# Substitutions in a minibinder against a PqqD family protein

The target was a PqqD family protein from Spirosomataceae, possibly a single domain of it. The site spanned a set of strands, their adjoining loops and a neighbouring helical surface.

Target sequence: MVNSLAKYRASQCQVSSNLCGSTILLNHRKGTYYELNEVGTTIWERLKTESVTFEELKALILDDYDVDVSVATNDLEKIINELLHEKLLEIA

Starting 93-residue minibinder: KKYFSYSLIEDQDLNELFFNFFGSPIGIEDLVKKLLEEGLSLDEYLNEIREKIEKLSPGERRAAEIYIELFKELFKKLEEERRERERRERRRQ

The two are predicted to dock like this:
């Protein structure tokens, strides 16, 4: 469940690295590790450098990938909520 | 069709690597803070664990790569935060 006006950014309690086209992340407060696939990496690279809205992230996906809008919306909502839950992402 | 996925890395090998590199209950963030307080550089730490890295099996290489990359990133982040605090303290004096 995402707010269309909210801007999202990578949180202060993580570090990440691009490893062979995937992203590895550490929440260094919790000591937990995560991996994002190639599509997740595309989104993450933007979230590392600026605060962006859900719609901006969706546009990025639709520009870069041949995917149905409803699939992109559902998958993006899921990953945003998961990253927020794991405190890898925050609302700016 | 699912285009996005993330997974929590609960790899048993990664957990063992943590124990081997830390040697104690100190977490990665606490280790980096300790190294910075002691003035030990990133290169010095990596040299200290070189022998442990060389003994890793081929199957452990991915876990070691993940650890080293994330450790480097955390070291750089906390080093910069420390420098910024020191700059603020100097301006107050």
């Amino acid at each position: 469940m995402v707010n269309s006006l909210a801007k999202y950014r990578a949180s202060q309690c993580q570090v990440s690295s691009n490893l062979c086209g995937s992203t590895i992340l550490l929440n260094h407060r919790k000591g937990t590790y995560y991996e994002l696939n190639e599509v997740g990496t595309t989104i993450w690279e933007r979230l590392k450098t600026e605060s962006v809205t859900f719609e901006e992230l969706k546009a990025l996906i639709l520009d870069d990938y041949d995917v149905d809008v409803s699939v992109a919306t559902n998958d993006l909502e899921k990953i945003i909520n998961e990253l927020l839950h794991e405190k890898l992402l925050e609302i700016a | 069709k699912k285009y996005f996925s993330y997974s929590l890395i609960e790899d048993q090998d990664l957990n063992e690597l943590f124990f081997n590199f830390f040697g104690s209950p100190i977490g990665i963030e606490d280790l980096v803070k300790k190294l910075l307080e002691e003035g030990l550089s990133l290169d010095e730490y990596l040299n200290e664990i070189r022998e442990k890295i060389e003994k890793l099996s081929p199957g452990e290489r991915r876990a070691a790569e993940i650890y080293i990359e994330l450790f480097k990133e955390l070291f750089k982040k906390l080093e910069e935060e420390r420098r910024e605090r020191e700059r603020r303290e100097r301006r107050r004096q």

All structures and binding effects here were inferred by computation, not observed. Each variant was made from, and compared with, the best design so far, called the reference. Substituted positions are always the binder's.

## 1. Positions 29 and 74

With E to Q at position 29 and L to P at position 74, the predicted interaction suffered badly. E29 had hydrogen-bonded to target H28 and formed a salt bridge with R29, while L74 had packed against target V15 and H28. No reliable pose emerged. Either the lost charge or a proline disrupting helix 4 could explain that.

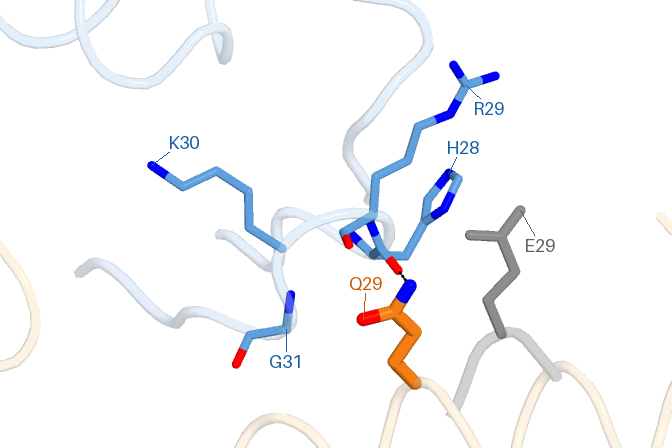
E29Q near target H28 and R29, with the old side chain gray, the new one orange and target residues blue. Dashes in these pictures mark polar contacts in a single prediction; the text follows the consensus of the predictions, so the two can differ.

## 2. Position 69

For E to Q at position 69, expected binding was on par with the reference. E69, in helix 4, had only grazed target S17, L19 and I24. Glutamine hydrogen-bonded to S17, without evident benefit.

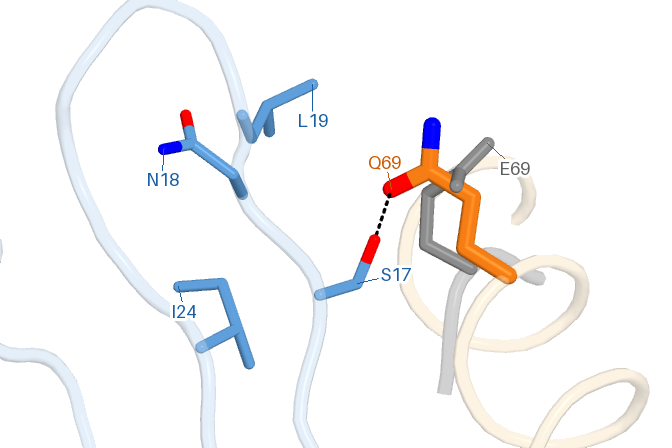
E69Q beside target S17, L19 and I24.

## 3. Positions 8 and 10

Consider L to F at position 8 with E to Y at position 10: predicted affinity was raised. In the N-terminal loop, L8 had packed only on target Y34, whereas F8 also reached L36, E82, L83, E86 and L88. E10 had lacked a steady partner, but Y10 lay against target T32 and Y34. Both rings plausibly buried more surface, and the pair was carried forward.

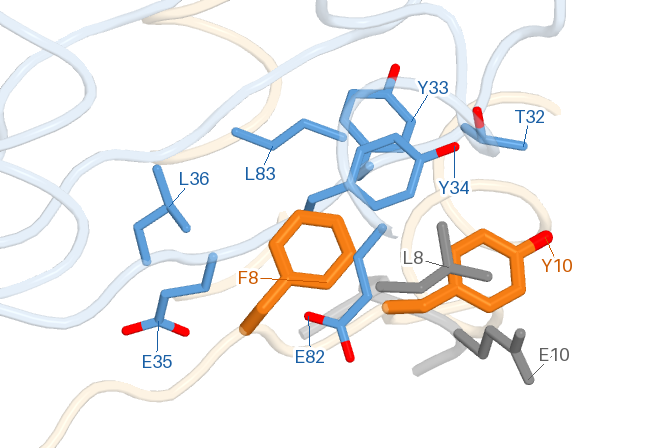
L8F and E10Y near target T32, Y34, L36 and L83, with the old binder laid onto the new pose.

## 4. Positions 1 and 74

Given K to H at position 1 and L to T at position 74, the target was predicted to be held far more weakly. K1 had hydrogen-bonded to the backbone of target L62 and packed along D64, Y65 and D66, an acidic stretch suited to lysine. Threonine offered less nonpolar surface than L74 for target V15 and H28. The pose was uncertain, and blame could not be divided.

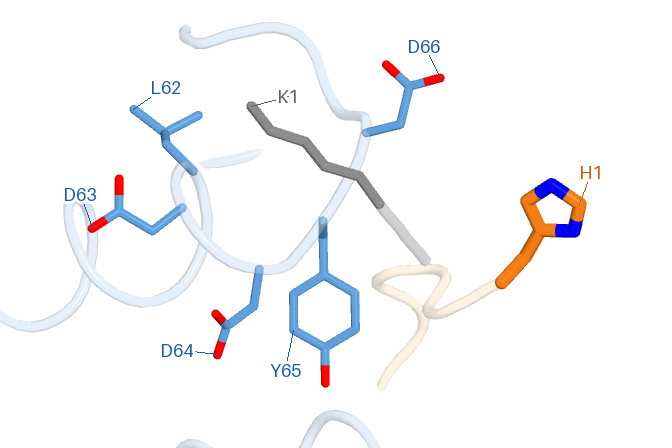
K1H near target L62, D64, Y65 and D66, with the variant laid onto the earlier pose.

## 5. Positions 9 and 70

What I to V at position 9 and L to F at position 70 did to modelled binding was reduce it sharply. V9 lost the backbone hydrogen bond I9 had made with target E35. In helix 4, F70 kept leucine's packing on target I24, L25, L26 and Y33 but lost V15. Weaker backbone pairing or an ill-fitting ring could have been responsible.

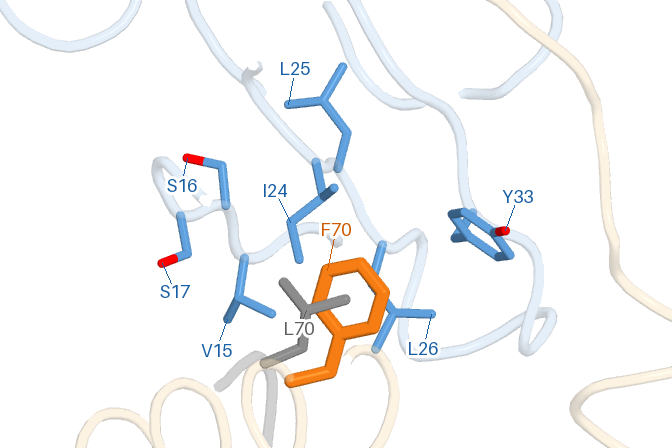
L70F among target V15, I24, L26 and Y33.

## 6. Position 70

When the binder took on L to P at position 70 alone, the predicted result was improved binding. Proline kept target I24, L26 and Y33 but gave up V15 and L25. Meanwhile, binder N15 and F18 engaged target Y33 in place of D11 and L14, and binder I66 reached L19. Proline usually strains a helix, so the gain may have come from this reseating. It was carried forward.

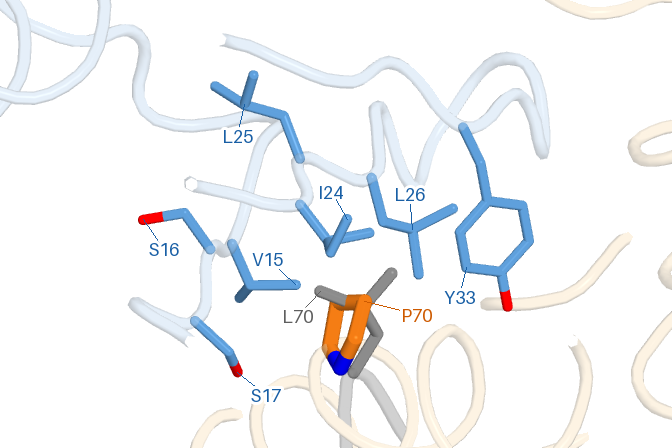
L70P beside target I24, L26 and Y33.

## 7. Position 76

With K to E at position 76, the computed interaction suffered greatly. Neither residue at this helix 4 position steadily touched the target, so contacts did not explain the loss.

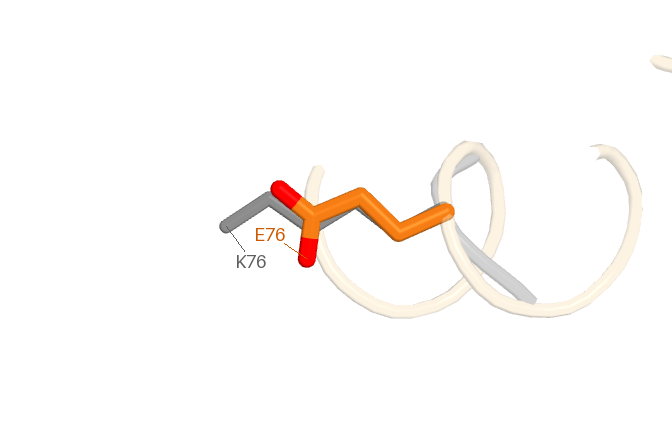
K76E, with no target residue close enough to draw.

## 8. Positions 1 and 71

For K to P at position 1 with F to A at position 71, expected binding was far weaker than the reference's. Proline removed the lysine from the target's acidic D64–D66 stretch. F71 had only brushed target L26 and Y33, but may have supported the binder's core. No dependable pose was obtained, leaving the cause open.

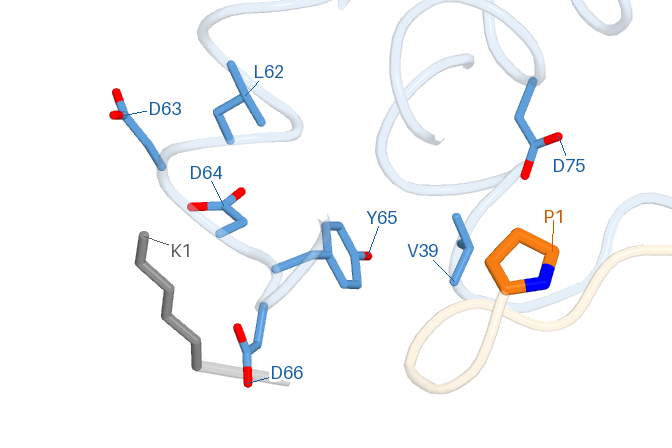
K1P near target D64, Y65 and D66, with the variant laid onto the earlier pose.

## 9. Positions 6 and 9

Y to P at position 6 with I to R at position 9 raised predicted affinity. Y6 had packed on target V39 and I79 and hydrogen-bonded to E82. P6 sat on V39 and D75, while binder F4 gained target I43 and F8 gained I79. R9 kept the backbone bond to target E35 and added a salt bridge. A better-seated loop, the charge pairing or both may have helped, and both substitutions were carried forward.

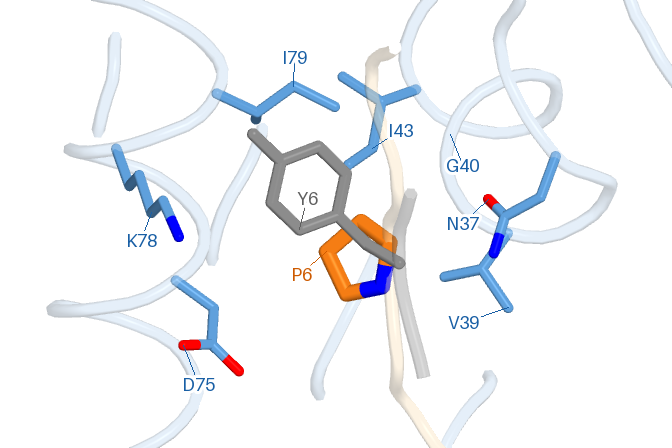
Y6P near target V39, D75 and I79.

## 10. Positions 11 and 70

With D to L at position 11 and P to L at position 70, the target was predicted to be held about equally tightly. Unlike D11, L11 packed on target Y33, Y34 and E35 and paired with Y33's backbone. L70 spread beyond proline's I24 and Y33 to V15, S16, L25 and L26. However, binder N15 and F18 lost target Y33, perhaps offsetting the gains. The reference stood.

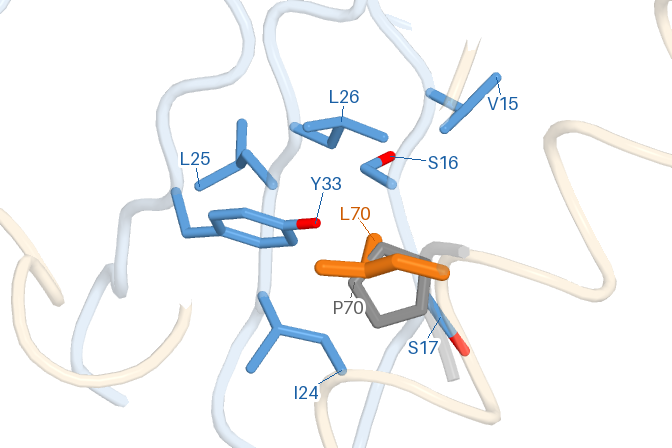
P70L among target V15, I24, L26 and Y33.

## 11. Position 12

What Q to G at position 12 did to computed binding was reduce it. Q12 had no steady contact, and G12 gained a backbone hydrogen bond with target Y33, though binder E69 lost its bond to target S17. Glycine's flexibility may have destabilized helix 1.

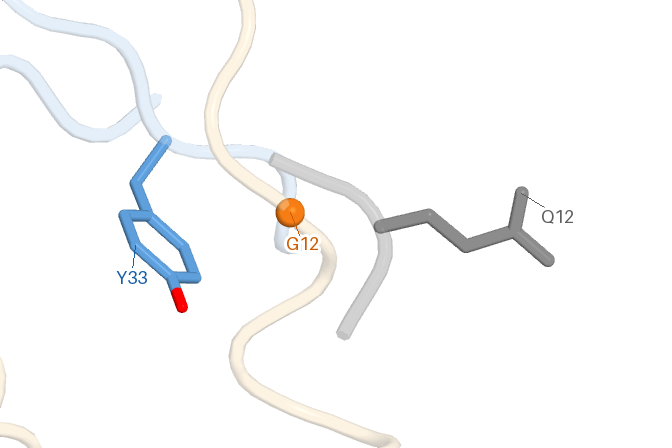
Q12G near target Y33, with the old binder laid onto the new pose.

## 12. Position 70

When the binder took on P to R at position 70, the result was a large predicted loss of binding. Arginine abandoned target I24 and Y33 for V15 and H28, and the pose shifted. Binder E29 lost target H28, and binder D11 came near the like-charged target E35. The nonpolar patch probably could not accommodate a long, charged side chain.

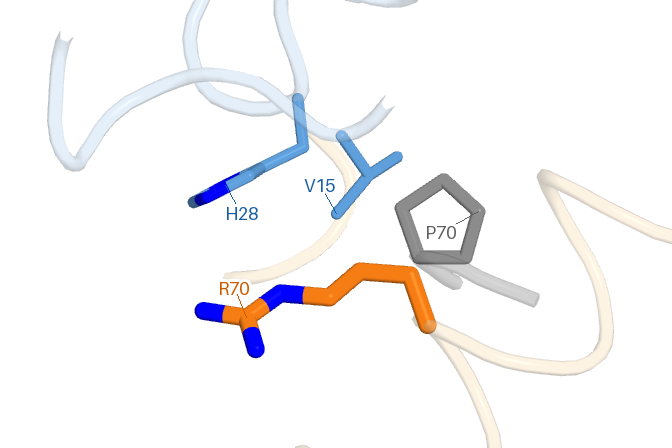
P70R near target V15 and H28, with the old binder laid onto the new pose.

## 13. Positions 4 and 10

With F to L at position 4 and Y to E at position 10, the modelled interaction suffered severely. F4 had filled a largely hydrophobic pocket of target V39, I43, I61, Y65, V67, A72 and D75, whereas L4 only skimmed V39. E10 still touched target T32 and Y34. The vacated pocket was the likelier cause, though it was not isolated.

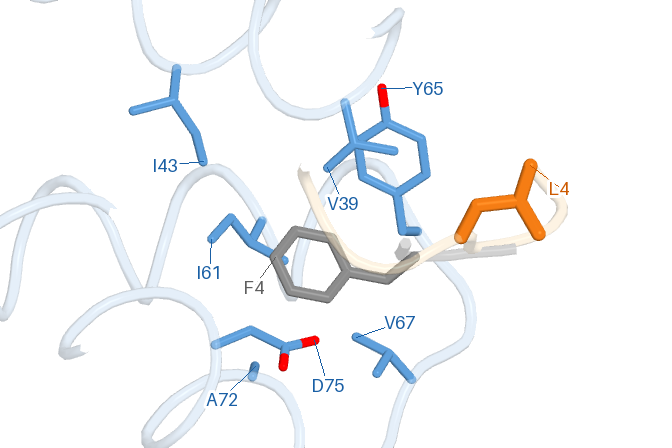
F4L at the pocket of target V39, I43, I61, Y65 and V67.

## 14. Positions 5 and 13

For S to P at position 5 with D to N at position 13, expected binding was much weaker than the reference's. P5 kept serine's backbone bond to target N37 and added packing on D75, while position 13 stayed out of contact. Binder K1 traded its bond to target L62 for backbone bonds with D64 and D66, suggesting a rearranged loop.

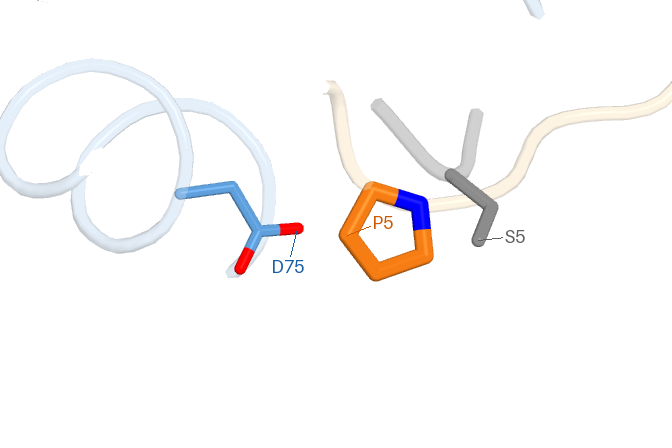
S5P beside target D75.

## 15. Positions 4 and 70

F to Y at position 4 with P to L at position 70 lowered predicted affinity. Y4 left most of the pocket, packing on target N37 and V39 and hydrogen-bonding to E38, perhaps because burying its hydroxyl was costly. L70 regained its broader packing, as in variant 10, but neither substitution was isolated.

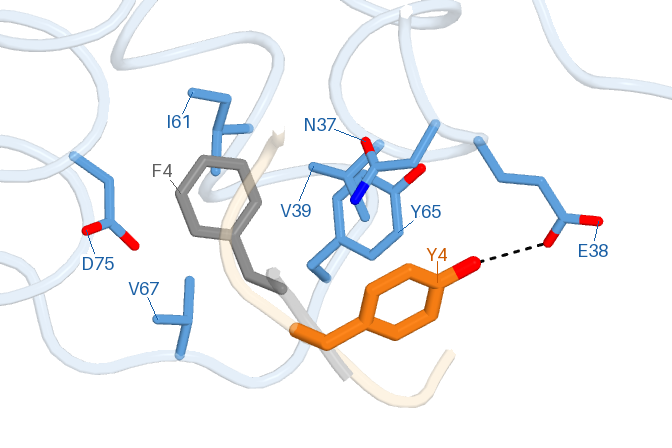
F4Y near target N37, E38, V39 and I61.

## 16. Position 13

With D to N at position 13 alone, the target was predicted to be held about equally tightly. Neither residue made steady contact from helix 1. This pointed to P5 as the likely problem in variant 14.

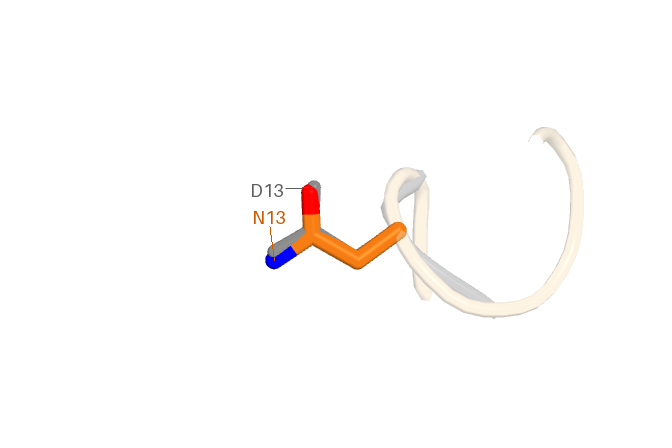
D13N, with no target residue close enough to draw.

## 17. Positions 52 and 63

What K to I at position 52 and A to E at position 63 did to predicted binding was cut it heavily. These positions, in helices 3 and 4, made no steady target contact before or after. Binder E29 stopped packing on target H28, but that hardly explained so large a drop.

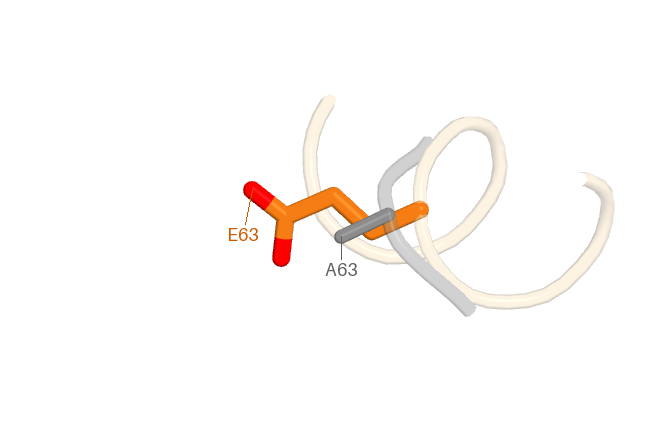
A63E, with no target residue close enough to draw.

## 18. Positions 6 and 70

When the binder took on P to L at both positions 6 and 70, the computed result was a loss of binding. L6 added target I43 and I79 to proline's contacts, and L70 again spread over the strands. Yet binder F4 lost target I43 and binder I66 lost L19, so the larger side chains may have displaced useful neighbours.

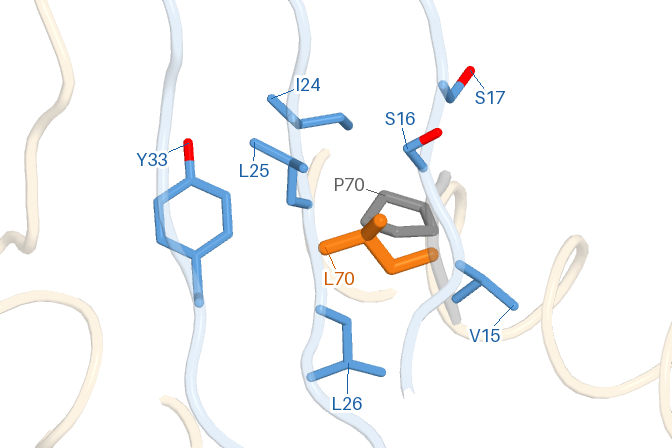
P70L beside target V15, I24, L26 and Y33.

## 19. Positions 29 and 73

With E to A at position 29 and E to I at position 73, the predicted interaction suffered greatly. A29 still touched target H28 and bonded to its backbone, but lost the salt bridge with R29. I73 kept target V15 and added S17. The lost charge pairing was a plausible cause, as in variant 1, though never tested alone.

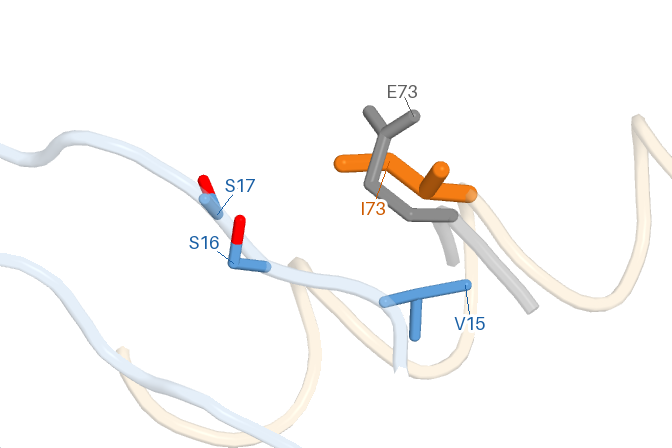
E73I beside target V15, S16 and S17.

## What the predictions favor

The best design was variant 9, predicted to bind far better than the start, with a confidently modelled interface. It carried P6, F8, R9, Y10 and P70.

Final sequence: KKYFSPSFRYDQDLNELFFNFFGSPIGIEDLVKKLLEEGLSLDEYLNEIREKIEKLSPGERRAAEIYIEPFKELFKKLEEERRERERRERRRQ

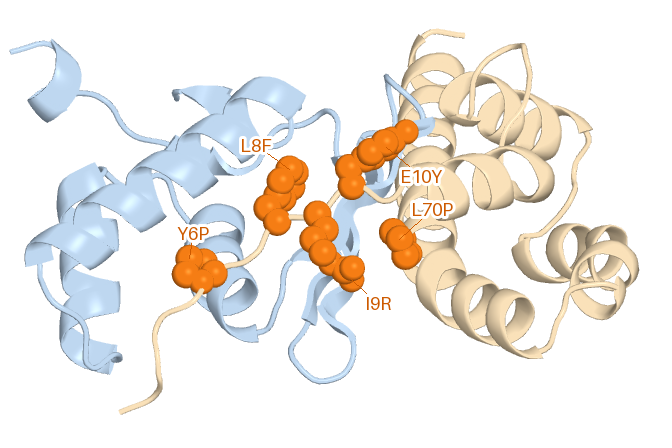
The final complex, with the target pale blue, the binder pale orange and side chains that differ from the start as orange spheres.

The predictions favored a binder loop that gripped the target's helices and paired with its strand edge. That meant phenylalanine at position 4 for the target pocket around V39, I43 and I61, compact proline at 6, aromatics at 8 and 10 around target Y34, and arginine at 9 facing target E35. They also favored keeping K1 by target D64 and D66, E29 by target H28 and R29, and L74 by target L26 and H28. Most of these preferences rested on paired substitutions.

Position 70 favored a modest nonpolar residue against target I24 and Y33, with proline beating leucine in the direct comparison. The predictions argued against arginine there, glycine at 12, glutamate at 76 and probably proline at 5 or leucine or tyrosine at 4. Extra contacts alone did not reliably improve predicted binding, and positions away from the interface were not always safe to change.